The target is a fibronectin type-III domain-containing protein from Paenibacillaceae, and the sequence shown may be only one domain of it.

Target sequence: MIGPCGDGPGSGGGDTVAPSAPSGLVSTAATSSSISLSWGASTDNVGVTGYIVYYGASSVNVTGTTAAISGLSPNTSYTFTVKARDAAGNLSAASNALQVSTTEGTAGPTSWVTQKSYVAGDTVTYAGKTYLCLQPHTSLTGWEPPNVPALWRLQ

The binder is a helical minibinder of 79 residues.

Starting sequence: QWDRLRAAVRRAASSSSEKARELLEEFEQSMDNYEKNMERYLRRLREGGSPSEVEEIRRRFFRVARLQADYYIEEIRRA

Predicted starting complex, target first:
């Protein structure tokens, strides 16, 4: 029998078993700047207190089995994993890895510029008006949006 | 090459409505502007660029001119 270490964790039985790995990590929604996730709850003999969602060098803590990850770059692939945590600080193995991309967002209309690559769906401002890119291209001087209705639709 | 694009759009408009004639005028003005802008761009490029850059830029302008011609042909056919 190990001696008492005060009133800290483990007083209930000395067991430090990590929670089960979260299962069924899926994306439930994606925008140009966010991805929503859901997973199956983990189990643990002392209770799951939360989850950690990892993506790249970042992580966020949540207490439920869903998360909304915001502040993401548009049209960008992210790989997520989730670990459960118990009150003793033990971490589960990682869930399945989920690769999901944000949508092609409007980056917000910025001024049209020459020698910039545009994709269909991009928007720009030019001379106080907003234009939608219709076909992928790299702009040149002389291709200002009013001049090229084949490439730019006035909104 | 540009003359062929103009001829194609003019043929599409030849038996068409007043709207088609308006679209043809709009197209012709756009092509005039494209040629002027291309020559201005190429003049600046020749001052500091290489012959291969000049030819690449000329090809890019023509590709856009062709897309413009195709756009106006479709609009004229709907008119």
């Amino acid at each position: 029998m190990i001696g008492p270490c005060g009133d800290g964790p483990g007083s209930g039985g000395g067991d430090t078993v990590a929670p089960s790995a979260p299962s069924g990590l899926v994306s439930t929604a994606a925008t140009s700047s966010s991805i929503s996730l859901s997973w199956g709850a983990s189990t643990d003999n002392v209770g799951v207190t939360g989850y950690i969602v990892y993506y790249g060098a970042s992580s966020v803590n949540v207490t439920g089995t869903t998360a909304a990850i915001s502040g993401l770059s548009p049209n960008t692939s992210y790989t997520f994993t989730v670990k459960a945590r118990d009150a003793a600080g033990n971490l589960s193995a990682a869930s399945n890895a989920l690769q999901v991309s944000t949508t092609e967002g409007t980056a917000g209309p910025t001024s049209w510029v020459t020698q910039k690559s545009y994709v269909a769906g991009d928007t720009v401002t030019y001379a106080g008006k907003t234009y939608l890119c219709l076909q992928p291209h790299t702009s040149l001087t002389g291709w200002e949006p009013p001049n090229v209705p084949a490439l730019w639709r006035l909104q | 090459q540009w003359d062929r694009l103009r001829a194609a759009v003019r043929r599409a408009a030849s038996s068409s409505s007043e709207k088609a004639r308006e679209l043809l005028e709009e197209f012709e003005q756009s092509m005039d502007n494209y040629e002027k802008n291309m020559e201005r761009y190429l003049r600046r490029l020749r001052e500091g660029g290489s012959p291969s850059e000049v030819e690449e830029i000329r090809r890019r302008f023509f590709r856009v001119a062709r897309l413009q011609a195709d756009y106006y042909i479709e609009e004229i056919r709907r008119a």

The site lies near the target's C-terminus, mostly in loops between Gln135 and Leu151, with Gln115 alongside. It offers the nonpolar side chains of Leu140, Trp143, Val148, Pro149, Ala150 and Leu151, together with polar groups such as those of Thr138 and Asn147. The binder faces it with helices 2 and 3.

All structures here are computed, and each change in binding reflects how a structure prediction model rates that variant's interface, with nothing measured. Each mutant is compared with the parent, meaning the best design so far.

## Mutant 1: Y72V

Y72V weakens the modelled interaction. In the parent, Tyr72 on binder helix 3 lies against the target's Pro149, a common pairing of an aromatic face with a proline ring. Valine is probably too short to cover the proline, although the mutant has no dependable pose in which to check this.

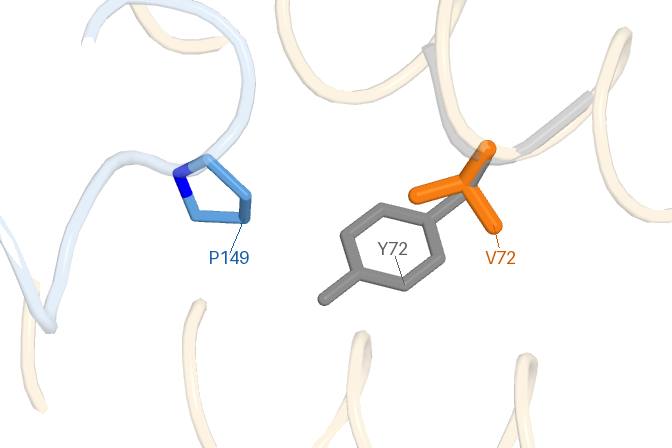
Y72V is laid onto the parent's pose near Pro149, with the old side chain in gray, the new one in orange and target residues in blue. Only one of the repeated predictions is pictured each time, with dashes for its possible hydrogen bonds; the discussion ignores those that don't recur across predictions.

## Mutant 2: F61L and R63I

Computed binding goes down with F61L and R63I, both on helix 3. The parent's Phe61 rests on the target's Leu140 and Trp143, whereas Arg63 only grazes Pro136. The mutant cannot be placed with confidence. Losing the broad phenyl ring is the likelier cause, but the mutations are not separated.

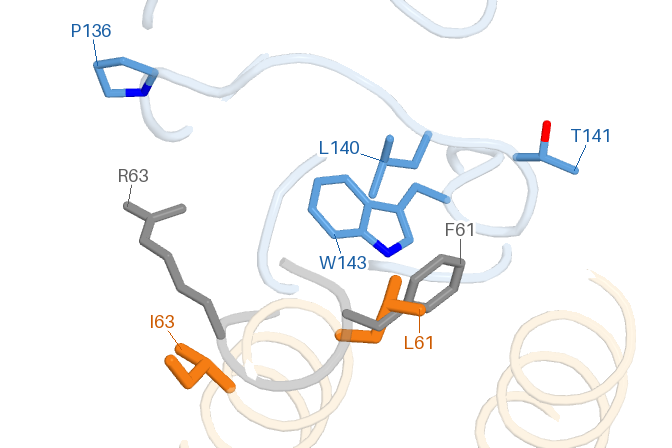
F61L and R63I are shown with the target's Pro136, Leu140 and Trp143.

## Mutant 3: N37Y and Y41Q

With N37Y and Y41Q on helix 2, the modelled interaction gets weaker and the pose becomes uncertain. The parent's Asn37 sits against the target's Gly142, while Tyr41 covers Leu140 and Thr141 and hydrogen-bonds to Gln115. A bulky ring may fit poorly at 37, or glutamine may offer too little surface at 41.

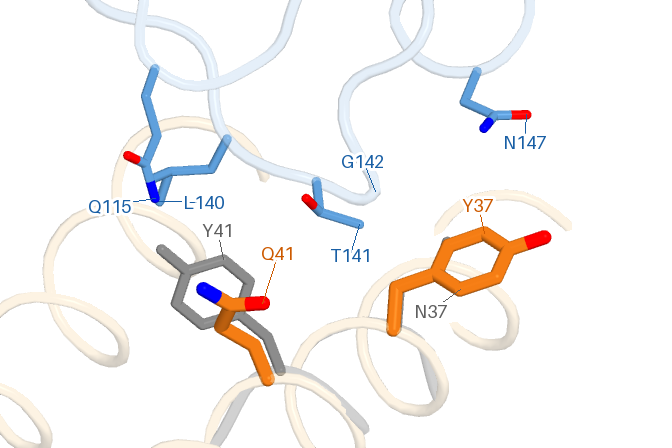
N37Y and Y41Q are laid onto the parent's pose near the target's Gln115, Leu140, Thr141 and Gly142.

## Mutant 4: V64D

V64D lowers computed binding. The binder's Val64, on helix 3, nestles against the target's Trp143 and Leu151. Aspartate is similar in size but charged, and stripping water from a carboxylate to set it among nonpolar groups is costly. That may be why no reliable arrangement emerges.

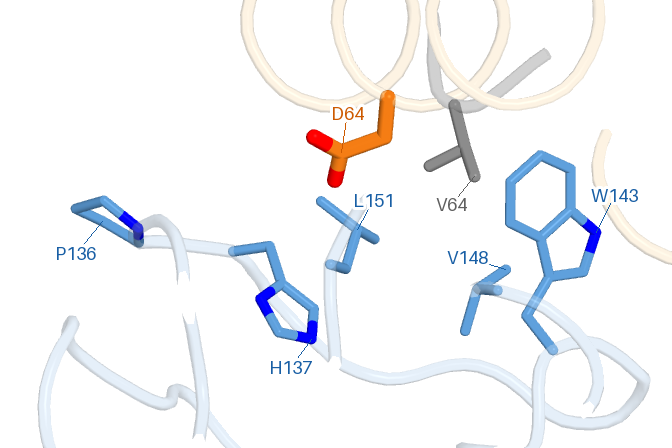
V64D is shown with the target's Trp143, Val148 and Leu151.

## Mutant 5: Q68V

After Q68V, the modelled interaction is weaker. Gln68 on helix 3 hydrogen-bonds to the target backbone at Asn147 and Ala150 while lying along Val148 and Pro149. Valine has neither the reach nor the amide to do this, a plausible reason why the model cannot settle on a pose.

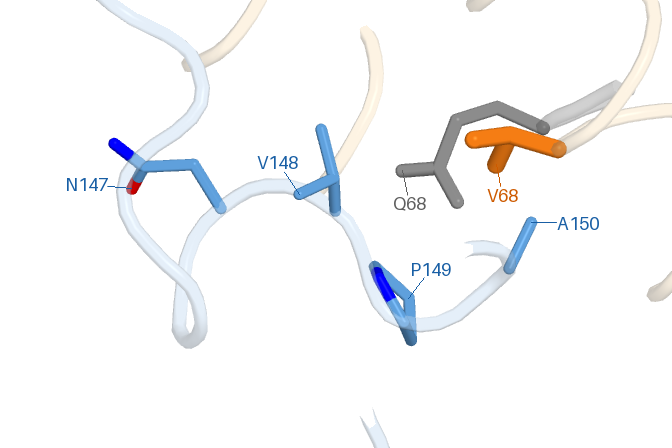
Q68V is shown beside target residues Asn147 to Ala150.

## Mutant 6: R60L and F61G

Together, R60L and F61G bring computed binding down. The parent's Arg60 hydrogen-bonds to the backbone of the target's Thr138 and lies against Thr138, Leu140 and Trp143, with Phe61 sharing the latter pair. Leucine cannot make that bond, and glycine both removes the ring and tends to destabilize helices. Either could account for the uncertain placement.

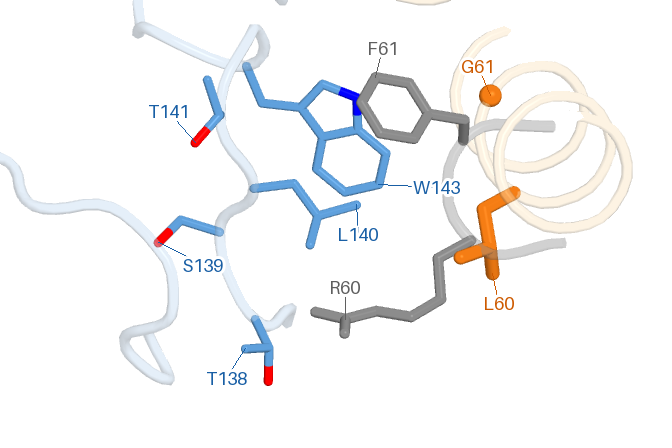
R60L and F61G are shown with the target's Thr138, Leu140 and Trp143.

## Mutant 7: V64Y and Y71F

The modelled interaction weakens with V64Y and Y71F, and no trustworthy pose remains. Phenylalanine keeps the ring that the binder's Tyr71 lays on the target's Pro149 and Ala150, losing only a hydroxyl. Tyrosine at 64 is the bigger change and may crowd Trp143 and Leu151. With V64D, this hints that 64 suits a compact nonpolar residue, though Y71F could contribute.

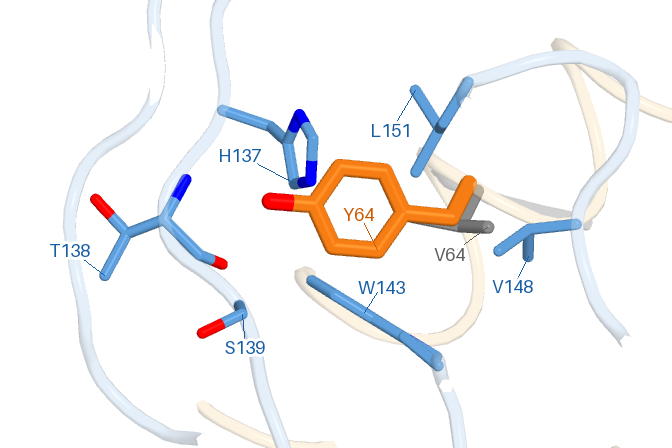
V64Y is laid onto the parent's pose near the target's Trp143, Val148 and Leu151.

## Mutant 8: Q68L and Y71L

Q68L with Y71L sends computed binding down. Leucine at binder position 68 is closer to glutamine in size than valine is, but still cannot hydrogen-bond to the target's Asn147 and Ala150. At 71, it removes the flat ring from Pro149 and Ala150. The mutant's placement is doubtful, and both losses may matter.

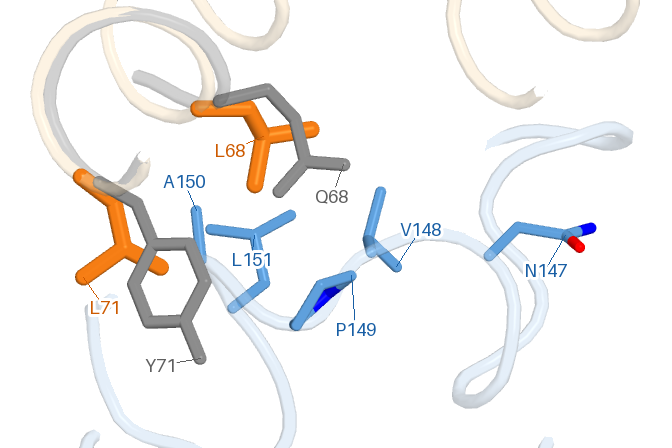
Q68L and Y71L are laid onto the parent's pose beside target residues Asn147 to Leu151.

## Mutant 9: R60W

R60W gives a weaker modelled interaction, without a well-defined pose. The binder's Arg60 combines a flexible stalk, lying on the target's Leu140 and Trp143, with a polar tip that reaches the Thr138 backbone. Rigid tryptophan, like leucine earlier, probably cannot do both jobs. All mutations so far are discarded.

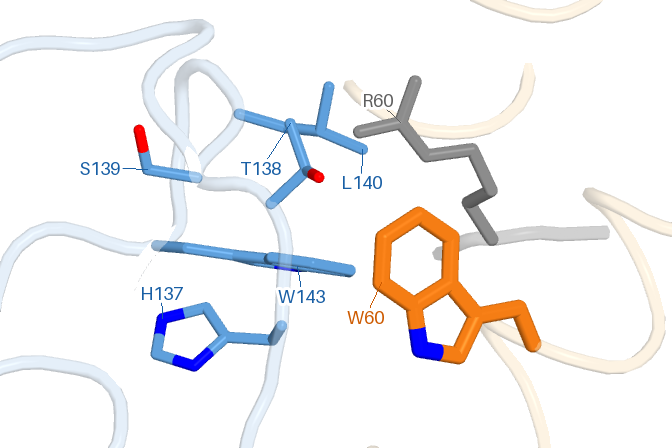
R60W is shown with the target's Thr138, Leu140 and Trp143.

## Mutant 10: Y34L

With Y34L, computed binding goes up sharply. Tyr34 on helix 2 hydrogen-bonds to the backbone of the target's Asn147 and presses on Asn147 and Val148, whereas leucine merely brushes Gly142, Trp143 and Val148. Elsewhere, the binder's Asn37 gains a hydrogen bond to the Gly142 backbone, and Ile57 loses its contact with Leu140.

These contacts do not readily explain so large a gain. One possibility is that the smaller side chain lets helix 2 settle better against the target loop. A residue can evidently make a hydrogen bond and still not be the most favorable choice for its position. This mutant becomes the parent.

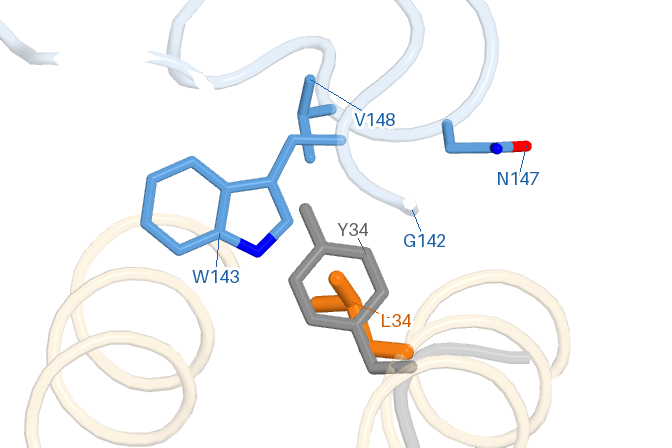
Y34L is shown with the target's Gly142, Trp143, Asn147 and Val148.

## Mutant 11: N37L and Y41L

N37L and Y41L make the modelled interaction weaker. The binder's Leu37 still touches the target's Gly142 but cannot hydrogen-bond to it. Leu41 loses the bond to Gln115 and the contact with Thr141, and only skims Leu140. A new hydrogen bond from the binder's Arg63 to the Pro136 backbone apparently does not compensate. Asn37 and Tyr41 stay, though their separate contributions remain unknown.

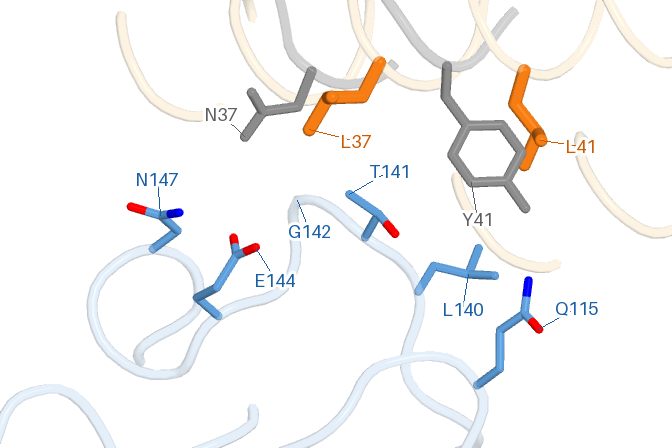
N37L and Y41L are shown with the target's Gln115, Leu140, Thr141 and Gly142.

## Mutant 12: S30N and Y72W

The modelled interaction gets stronger with S30N and Y72W. Ser30 on helix 2 scarcely reaches the target's Asn147, but the longer asparagine hydrogen-bonds to its backbone, as Tyr34 once did. Trp72 keeps the contact with Pro149 using a broader ring, consistent with the idea from Y72V that this spot needs a large face. The binder's Ile57 also returns to Leu140. Neither mutation can take sole credit, and both pass into the new parent.

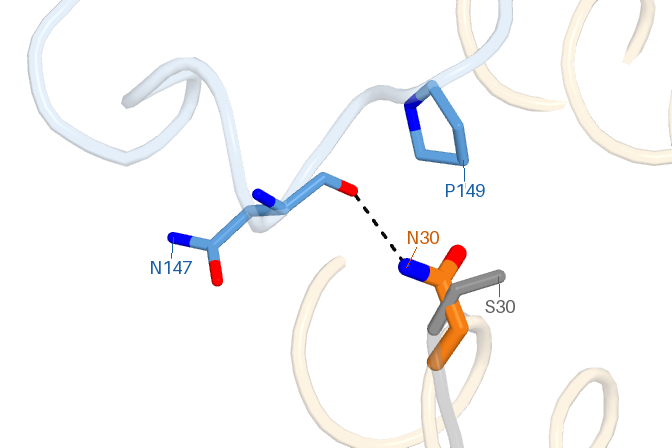
S30N is shown with the target's Asn147 and Pro149.

## Mutant 13: Q1D and K36R

Q1D and K36R leave computed binding about the same. Position 1 is at the binder's N-terminus and 36 is on helix 2, and neither has a lasting target contact before or after. The added negative charge and the exchange of basic side chains probably go unnoticed by the target. Neither is kept.

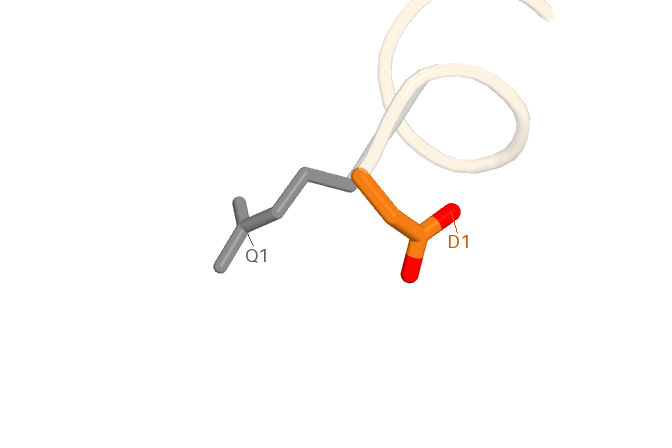
Q1D is shown with no target residue close enough to draw.

## Mutant 14: Q68I

Q68I makes the modelled interaction much weaker, and the pose is no longer reliable. In this parent, Gln68 lies along the target's Val148, Pro149 and Ala150 and still hydrogen-bonds to the backbone at Asn147 and Ala150. Isoleucine, like valine and leucine, offers only hydrocarbon. The shared lesson seems to be that this nonpolar-looking loop has backbone groups that need a polar partner. Gln68 stays.

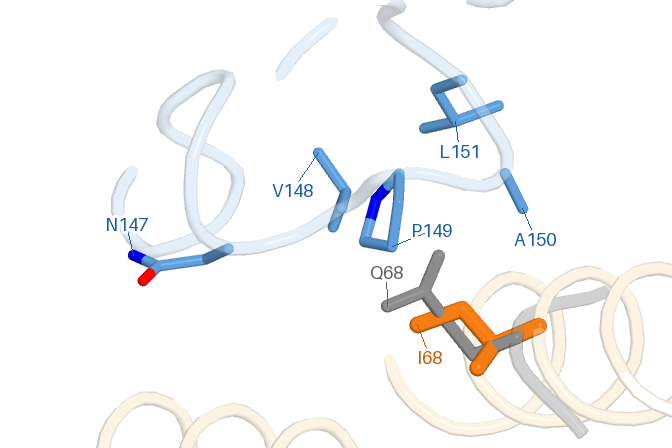
Q68I is shown beside target residues Asn147 to Leu151.

## Mutant 15: S52G

Computed binding hardly moves with S52G. Neither serine nor glycine at this position, early in binder helix 3, keeps any contact with the target. Whatever flexibility glycine adds does not appear to reach the interface, and the parent is retained.

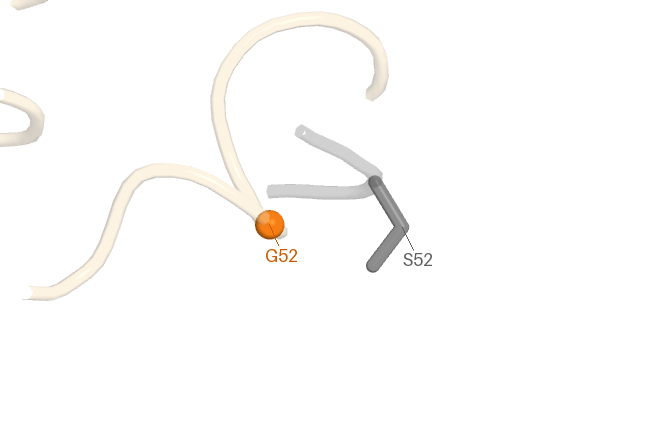
S52G is shown without target residues, as none lies near enough.

## Mutant 16: A7R

A7R has little effect on the modelled interaction. Position 7 is on binder helix 1, away from the site, and even the long, charged arginine finds no stable partner on the target. It is not carried forward.

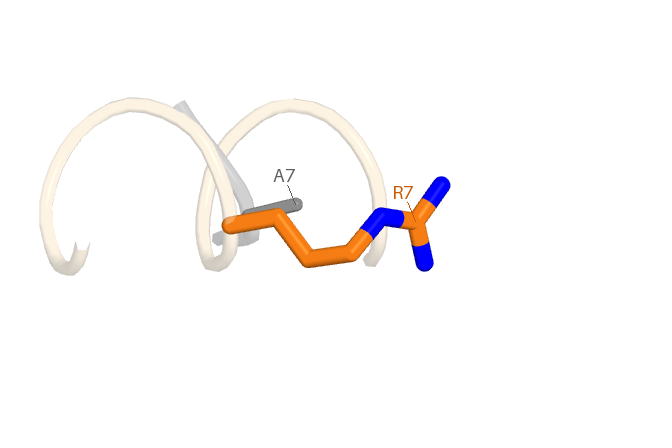
A7R is shown with no target residue in range.

## Mutant 17: M31I

After M31I, computed binding is essentially unchanged. Although it neighbors Asn30 on binder helix 2, position 31 makes no sustained target contact with either side chain. Gln68 stops packing against the target's Ala150 but keeps its hydrogen bonds, which fits the view that those matter more. Met31 remains.

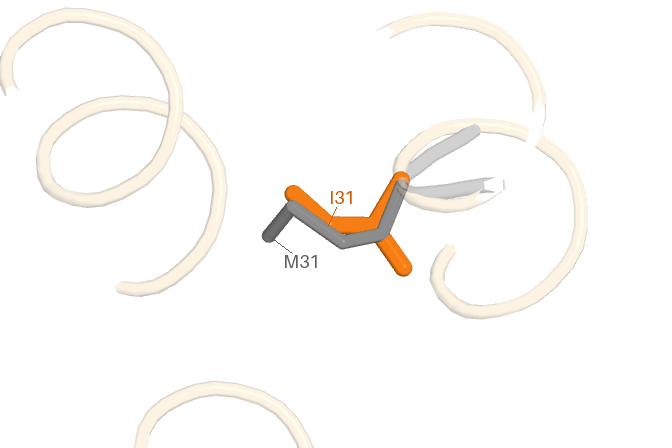
M31I is shown with no target residue near enough to include.

## Mutant 18: K19R

The modelled interaction holds steady with K19R. This mutation on binder helix 2 preserves the positive charge, and neither residue engages the target consistently. The parent keeps its lysine.

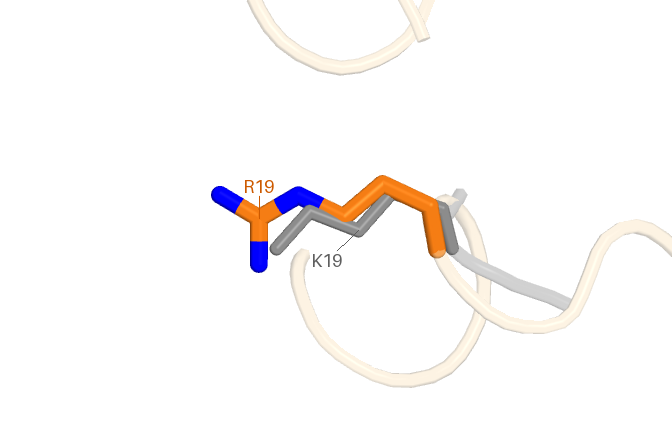
K19R is shown with no target residue close by.

## Mutant 19: F62L

F62L makes no appreciable difference to computed binding and is not kept. Binder position 62 has no persistent target contact with either residue, unlike its neighbor Phe61. Adjacent side chains on a helix point about 100 degrees apart, so the same substitution can meet very different surroundings.

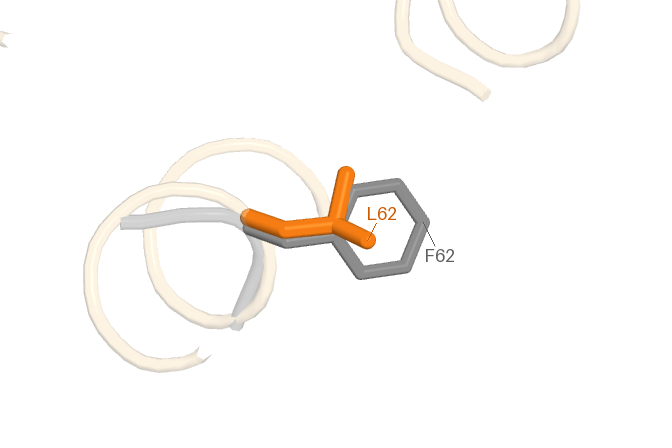
F62L is shown with no target residue within drawing range.

## What this target wants

The best design is mutant 12, which carries S30N, Y34L and Y72W. Its interface is confidently predicted, and its computed binding is far stronger than that of the starting design.

Final sequence: QWDRLRAAVRRAASSSSEKARELLEEFEQNMDNLEKNMERYLRRLREGGSPSEVEEIRRRFFRVARLQADYWIEEIRRA

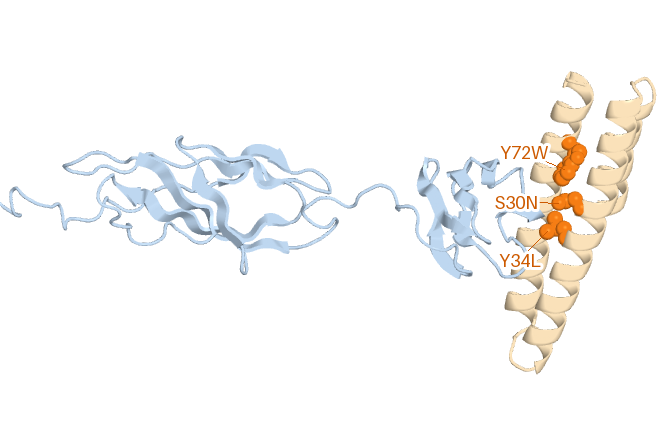
The final complex is shown with the target in pale blue, the binder in pale orange and the side chains that differ from the start as orange spheres.

On binder helix 3, the predictions favor nonpolar packing combined with hydrogen bonds to the target backbone. The clearest preference is for glutamine at 68, bonding to Asn147 and Ala150. They also favor a long, polar-tipped arginine at 60 for Thr138, a compact nonpolar residue at 64 for Trp143 and Leu151, and a large aromatic at 72 over Pro149. Phe61 and Tyr71 appear worth keeping, though each was changed only alongside another residue. Ile57 and Leu67, which meet the target's Leu140 and Gln135, are untested.

On helix 2, the predictions strongly favor leucine over tyrosine at 34. With support only from paired mutations, they also favor asparagines at 30 and 37, bonding to the target backbone at Asn147 and Gly142, and tyrosine at 41, reaching Gln115 across Leu140 and Thr141.

The changes to avoid, on these predictions, are aliphatic residues at 68, tryptophan at 60, a negative charge and probably bulk at 64, and a small side chain at 72. The mutations tried away from the interface bring no computed gain.